Researcher: The target is a DNA-binding protein from Gammaproteobacteria, or possibly one domain of it, and the binder is a 64-residue minibinder.

Target: MPNYHCIIQDRLVPPAIRAQLANSITDIHCSLTGAPRHFVHVLFWPLLPENAFSGGQPAEFAIVKAQIRRGRSKEVKEKMLSEITTLWTSLTGMSKNNLLVSFSEIPGENAMEFGLVLPDPEFDHIWLKENGFIDEVPASGKGTATA

Starting design: MTEEEFAEEEAYLDEYEQHLRNVLEEYLAQGASPRYIRTQRNALRALAGYRRKVREKQARRRAQ

This is the structural model for those sequences.
């Protein structure tokens, strides 16, 4: 966790650019939260052209829907939304008017990853160290927050 | 892919590449942060690599 679900009409974004979007979303998330990269999941869900509507009309619209753990500050979430929107429009040419970026939050204990129940973000450094995902000194230097 | 489908894909990728170049030029002119510039350059390199693979695949099909 997190997991980003990128819902787009098929063939609007070439595979190589999907890879760049996924890599850059991961950079933004890790930069702003201190999360290790391998906990960030980005999935693309292509829609047939006839399967997307806005205001009851056929539309070229994209949704970036992220499930994250509860406990990130309002400021961090706002910056993530802004940076993902800028990234998406820059790499795809879509208007921000045709893009929705949103978070849904769950308690860390409601997620299991790598066979382990997740902590709240404030305990991430200790949890990551205890479970062998990071060494004794955190690479980011942030200390306590991850995805 | 058919030759018609390949031609359509190439035209699409030409447009896509031009979009990325236009955004990069705007970022350079505005003095955008190094991260934004790096992101655009990485995308152009990735698209170039993808285009090479598409062209190689089509060339292989033509040889069959």

How does it sit?

Modeller: Two binder helices lie across a largely nonpolar patch around target Pro14, Ile17 and Leu91, with hydrogen bonds and a salt bridge at the margins. All structures and binding effects here are computed predictions, not laboratory measurements. Each step makes substitutions in the parent, the best binder so far.

Researcher: Binder Tyr16 packs against all three of those residues and hydrogen-bonds to the Leu91 backbone. Our His19 bonds to the backbone of target Ser90 and Gly93, and our Tyr50 covers target Pro14, Pro15 and Ala16. Does Tyr16→Leu + His19→Arg + Tyr50→Val gain or lose predicted affinity?

Modeller: It loses a great deal, and has no reliable placement. Three well-connected rings go at once, so none can be singled out.

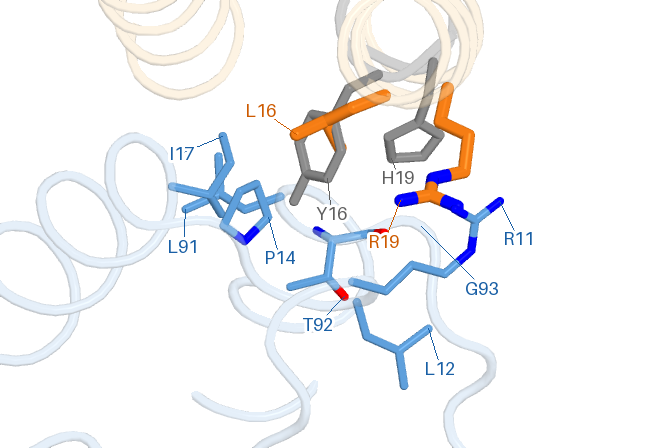
Tyr16→Leu and His19→Arg near target Pro14, Leu91 and Gly93, with old side chains gray, new ones orange and target residues blue. The close-ups each come from a single predicted structure, whose polar contacts are dashed; only those that persist from model to model count as bonds in the text.

Researcher: Binder Arg35 forms the salt bridge, with target Glu83. Briefly: Tyr16→Glu + Arg35→Tyr and predicted binding?

Modeller: Impairs it severely, leaving the pose uncertain. Glutamate would put charge on a nonpolar surface, and tyrosine cannot form a salt bridge.

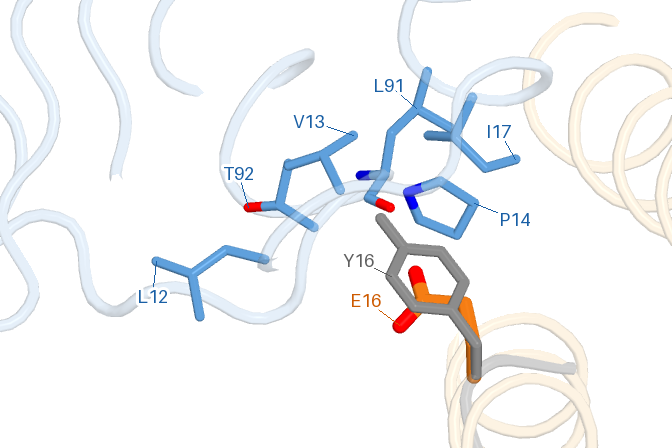
Tyr16→Glu, overlaid on the parent's pose, near target Pro14, Ile17 and Leu91.

Researcher: Binder Ala46 rests against target Gln20. With Tyr16→Asn + Arg35→Lys + Ala46→Tyr, is modelled binding tightened or loosened?

Modeller: Greatly loosened, with no dependable pose. Lysine keeps the charge, but asparagine offers little nonpolar surface and tyrosine may crowd position 46.

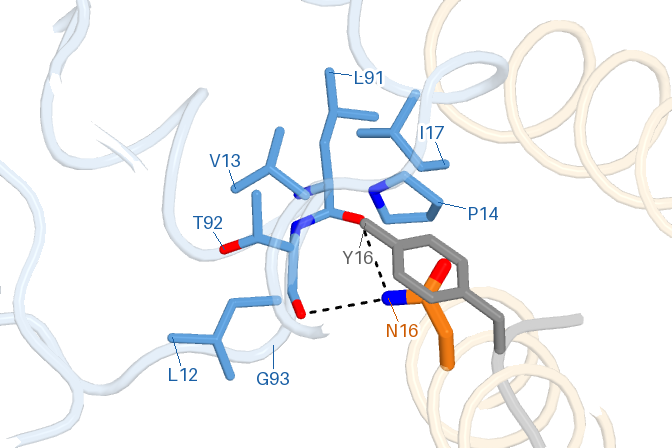
Tyr16→Asn near target Pro14, Ile17 and Leu91.

Researcher: Binder Tyr12 bonds to the backbone of target Arg11 and Leu12 and touches Pro14; our Pro34 and Tyr36 make no lasting contact. Is the predicted complex favoured or disfavoured by Tyr12→Phe + Pro34→Glu + Tyr36→Asp?

Modeller: Favoured, and this becomes the parent. Phe12 packs against target Leu12 and Pro14, while our Leu13 eases off Pro14. The hydroxyl seems dispensable, though the two new acids could contribute without touching the target.

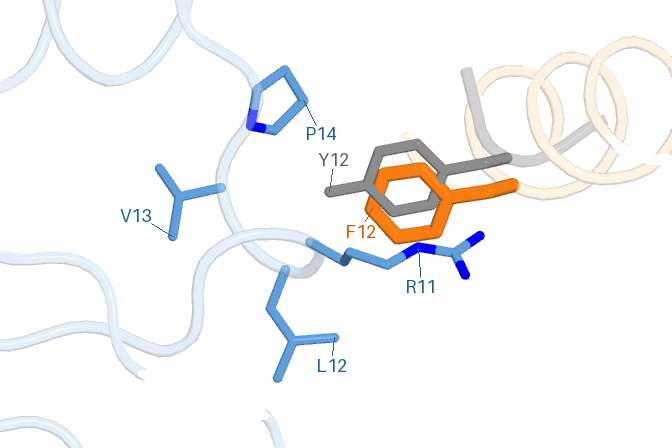
Tyr12→Phe beside target Arg11, Leu12 and Pro14.

Researcher: Binder Glu9 grazes target Arg11, Leu13 grazes target Pro14, and Arg35 holds its bridge. Is Glu9→Gln + Leu13→Ala + Arg35→Tyr a predicted upgrade or downgrade?

Modeller: A steep downgrade, without a convincing pose. Losing the pairing with target Glu83 is a plausible cause, though not isolated.

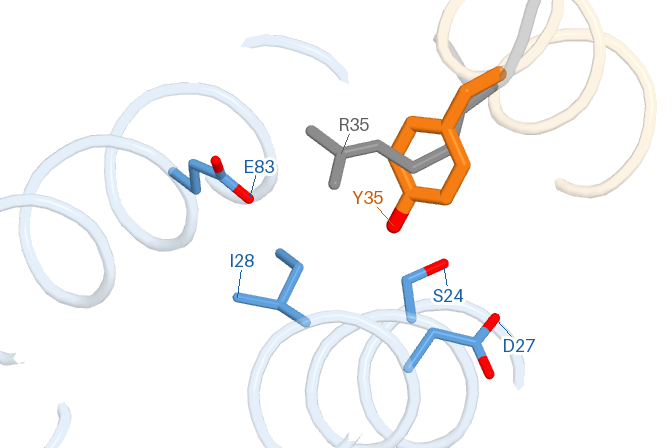
Arg35→Tyr, overlaid on the parent's pose, near target Ile28 and Glu83.

Researcher: Binder Tyr16 still sits on the patch, and Asn42 brushes target Gln20. Tell me whether Tyr16→Arg + Asn42→Phe gains or loses computed affinity.

Modeller: It loses heavily, and the placement is unresolved. Arginine's charge probably suits that nonpolar patch poorly.

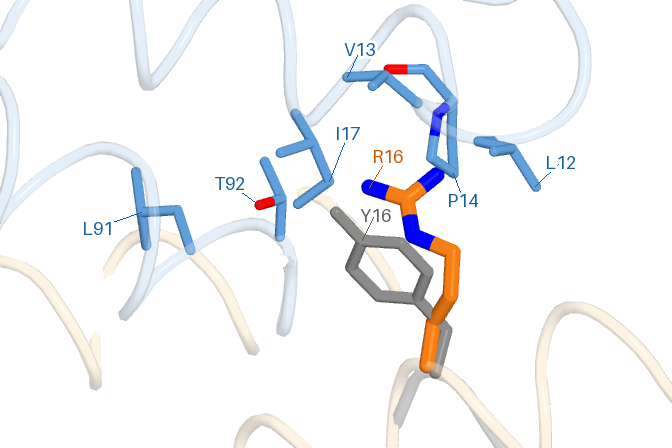
Tyr16→Arg, overlaid on the parent's pose, near target Pro14, Ile17 and Leu91.

Researcher: Binder Phe12, Tyr16 and Tyr50 all touch target Pro14. Briefly: Phe12→Arg + Tyr16→Phe + Tyr50→Leu and predicted binding?

Modeller: Impairs it. Phe16 keeps the packing and adds target Thr92, but Arg12 lands near target Arg11, where like charges may repel. Leu50 reaches only target Ala16, and our Leu47 leaves target Pro14 and Ile17.

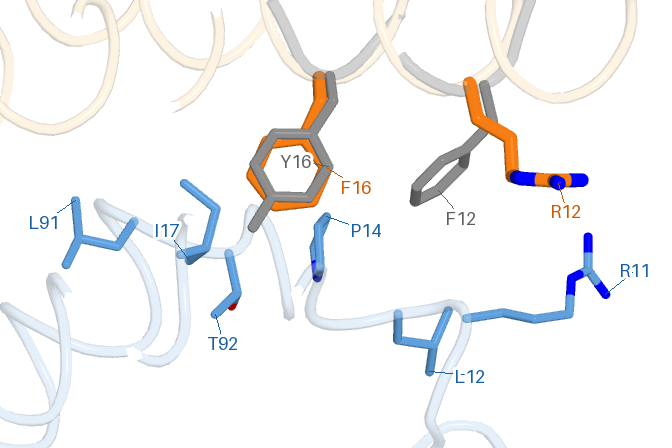
Tyr16→Phe and Phe12→Arg near target Arg11, Pro14 and Leu91.

Researcher: Binder Leu20 and Thr39 both lean on target Leu91. Does Leu20→Val + Thr39→Glu tighten or loosen modelled binding?

Modeller: Loosens it sharply; no trustworthy pose emerges. Valine may fall short of that leucine, while glutamate brings charge beside it.

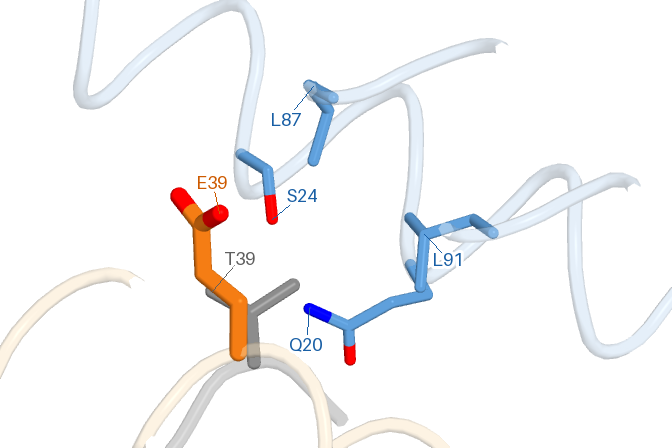
Thr39→Glu near target Gln20, Leu87 and Leu91.

Researcher: Take binder Tyr16, on the patch, and Ala46, against target Gln20. Is predicted complex formation favoured or disfavoured by Tyr16→Pro + Ala46→Val?

Modeller: Strongly disfavoured, with the pose in doubt. Proline lacks a backbone amide hydrogen and probably disturbs the first helix.

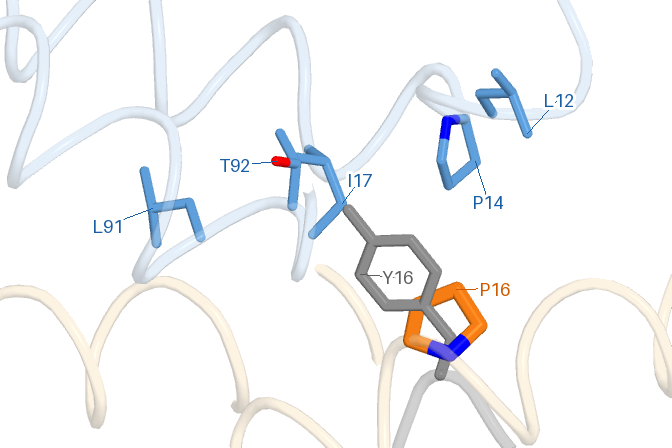
Tyr16→Pro near target Pro14, Ile17 and Leu91.

Researcher: Binder Thr39 meets target Leu91, and Ala43 lightly touches target Ile17, Gln20 and Leu91. Is Thr39→Gln + Ala43→Asn a predicted upgrade or downgrade?

Modeller: A large downgrade, lacking a credible pose. Two bulkier polar groups may not fit where the helix approaches so closely.

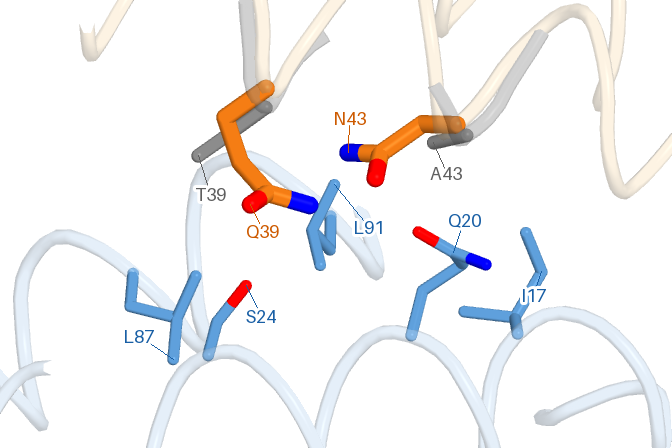
Thr39→Gln and Ala43→Asn, overlaid on the parent's pose, near target Gln20 and Leu91.

Researcher: Back to binder Tyr16 on the patch and Ala46 on target Gln20. Does Tyr16→Phe + Ala46→Val gain or lose predicted affinity?

Modeller: It loses a lot. Phe16 touches target Pro14, Ile17 and Thr92 but no longer Leu91, and Val46 meets target Ala16 instead of Gln20. Branched valine may shift the fit, though the missing hydroxyl could also matter.

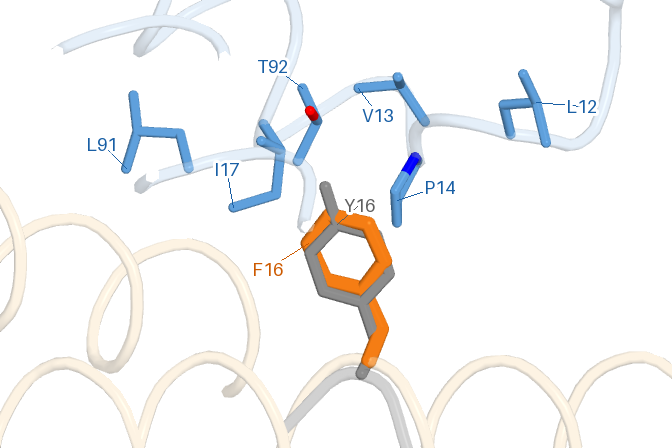
Tyr16→Phe near target Pro14, Ile17 and Thr92.

Researcher: Binder Leu13 skims target Pro14, Thr39 contacts target Leu91, and Tyr50 spans target Pro14 to Ala16. Briefly: Leu13→His + Thr39→Ser + Tyr50→Val and modelled binding?

Modeller: Impairs it badly, with no settled placement. Serine and valine both remove nonpolar surface, which may explain it.

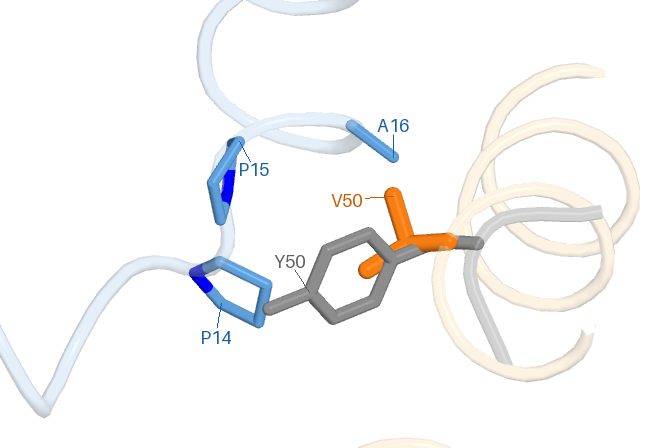
Tyr50→Val, overlaid on the parent's pose, beside target Pro14, Pro15 and Ala16.

Researcher: Binder Phe12 lies against target Leu12 and Pro14, and Leu47 against target Pro14 and Ile17. With Phe12→Leu + Leu47→Ile, is predicted binding tightened or loosened?

Modeller: Tightened, giving a new parent. Our Leu12 keeps target Pro14, Ile47 keeps target Ile17, and our Leu13 regains Pro14. Tyr16 switches its backbone hydrogen bond from target Leu91 to target Leu12. A smaller residue at 12 may let the helix resettle.

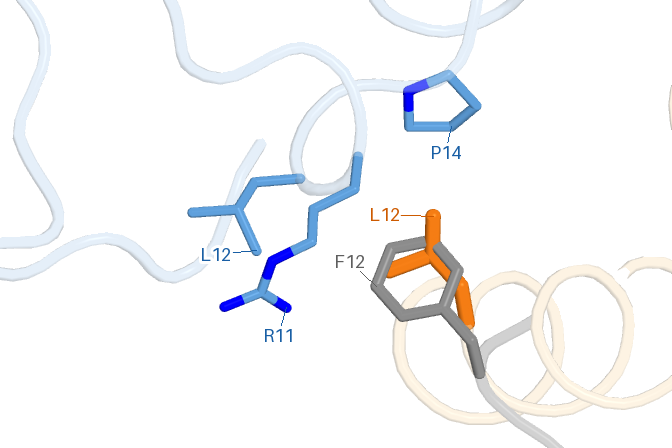
Phe12→Leu beside target Arg11, Leu12 and Pro14.

Researcher: Besides that bond, binder Tyr16 now contacts target Pro14, Ile17 and Thr92, and Ile47 touches target Ile17. Is the computed complex favoured or disfavoured by Tyr16→Leu + Ile47→Leu?

Modeller: Favoured, so it takes over as parent. Leu16 packs against target Pro14 and Thr92, while Leu47 only skims target Pro14 and Ala16. Our Leu12 moves from target Pro14 to Arg11, and our His19 and Gln40 gain backbone bonds to target Thr89 and Ser90, respectively. Those may outweigh the lost contacts. Leu16 also featured in the first step, so context evidently matters.

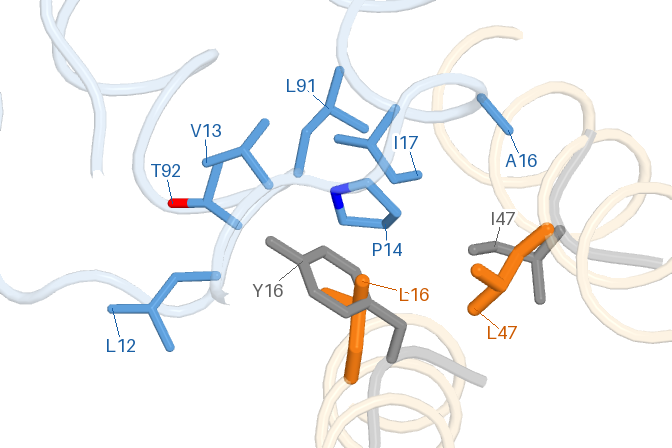
Tyr16→Leu and Ile47→Leu near target Pro14, Ile17 and Thr92.

Researcher: Binder Arg21, Arg51 and Gln58 have no persistent target contacts. Is Arg21→Lys + Arg51→Met + Gln58→His a predicted upgrade or downgrade?

Modeller: Neither; roughly a sideways move, and the parent stays. The replacements also stay clear of the target, though our Gln40 drops a bond to target Ser90.

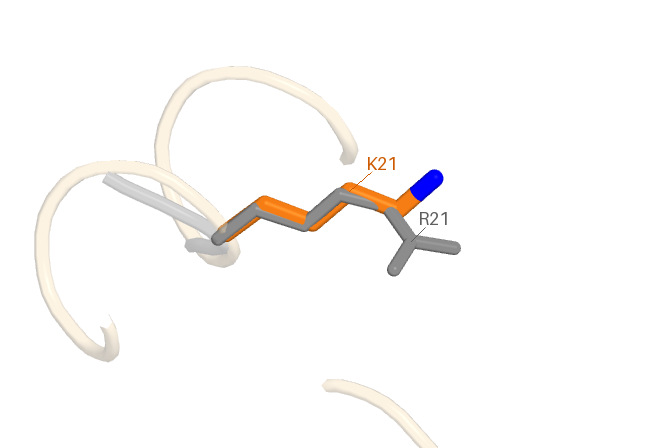
Arg21→Lys, with no target residue near enough to draw.

Researcher: Binder Leu12 rests on target Arg11, and Arg61 has no regular partner. Tell me whether Leu12→Phe + Arg61→Ala gains or loses predicted affinity.

Modeller: It loses affinity. Phe12 returns to target Leu12 and Pro14, but our Leu13 loses Pro14 and Gln40 its bond to the target Ser90 backbone. The ring may displace its neighbour, as it seemed to before.

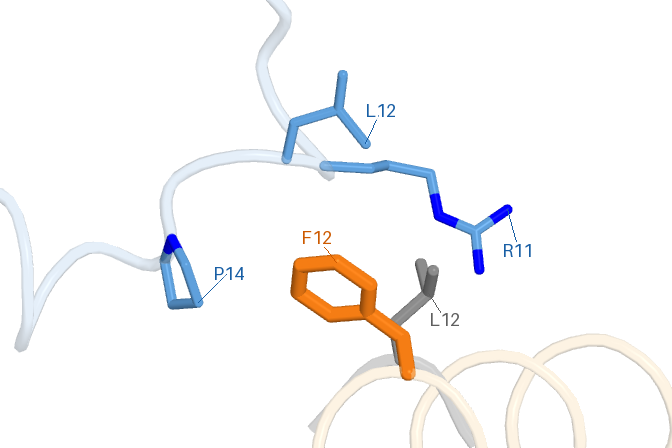
Leu12→Phe beside target Arg11, Leu12 and Pro14.

Researcher: Binder Leu16 touches target Pro14 and Thr92. Tyr27, initially hydrogen-bonded to target Ser90, now just brushes it and Thr86. Briefly: Leu16→Ile + Tyr27→Phe and computed binding?

Modeller: Impairs it greatly. Ile16 retains only target Pro14, Phe27 grazes target Ser90, and our Gln40 loses a bond to that serine. Isoleucine's earlier branching may fit poorly, but these modest contact changes hardly explain so large a drop.

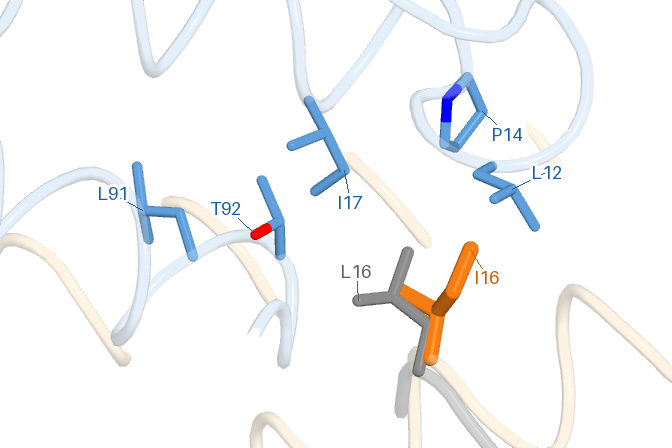
Leu16→Ile near target Pro14, Leu91 and Thr92.

Researcher: Binder Leu20 packs against target Leu91, Ala43 grazes it, and Ala46 meets target Gln20. Does Leu20→Glu + Ala43→Met + Ala46→Val tighten or loosen predicted binding?

Modeller: Loosens it drastically, leaving no reliable pose. Charge beside target Leu91 and bulk at both alanine sites are all suspects.

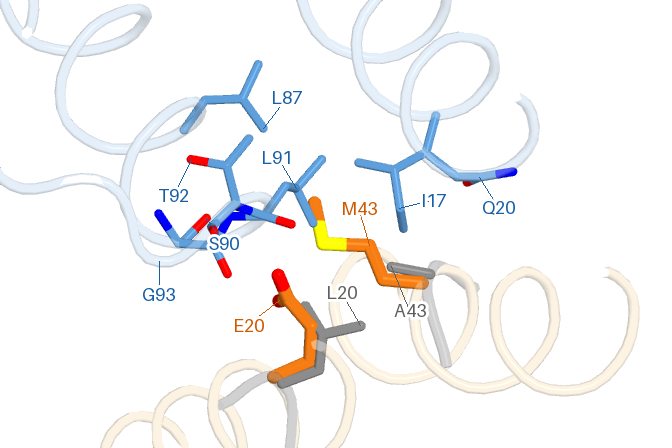
Ala43→Met and Leu20→Glu, overlaid on the parent's pose, near target Ile17, Gln20 and Leu91.

Researcher: Binder Leu12 contacts target Arg11, while Leu20 and Ala43 adjoin target Leu91. Is modelled complex formation favoured or disfavoured by Leu12→Asn + Leu20→Ala + Ala43→Glu?

Modeller: Heavily disfavoured, with the placement unclear. Removing two leucines and adding an acid probably undermines the nonpolar packing.

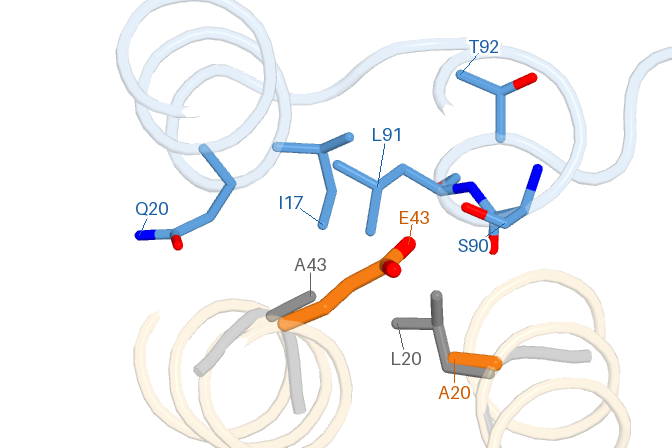
Ala43→Glu and Leu20→Ala, overlaid on the parent's pose, near target Ile17, Gln20 and Leu91.

Researcher: Which design is best overall?

Modeller: The current parent, which differs from the start by Tyr12→Leu + Tyr16→Leu + Pro34→Glu + Tyr36→Asp. Its predicted binding is far better, and its interface is confidently modelled.

Final design: MTEEEFAEEEALLDELEQHLRNVLEEYLAQGASERDIRTQRNALRALAGYRRKVREKQARRRAQ

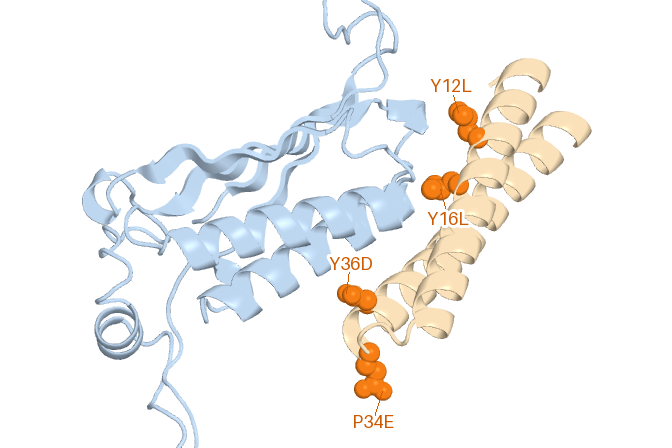
The whole final complex, target pale blue and binder pale orange, with side chains that differ from the start as orange spheres.

Researcher: So what does this target want?

Modeller: The predictions favour nonpolar packing around target Pro14 and Leu91: leucines at binder positions 12, 13, 16 and 20, Tyr50 over the target's prolines, and compact Thr39, Ala43 and Ala46 on the second helix. Our Val23 packs against target Ser90, His19 and Gln40 supply hydrogen bonds in that region, and Arg35 pairs with target Glu83.

They disfavour variants with charge at binder positions 16, 20, 39 or 43, arginine at 12, proline or isoleucine at 16, larger residues at 43 or 46, smaller ones at 20 or 50, or tyrosine at 35. Because substitutions always come in groups, each of these preferences is an inference.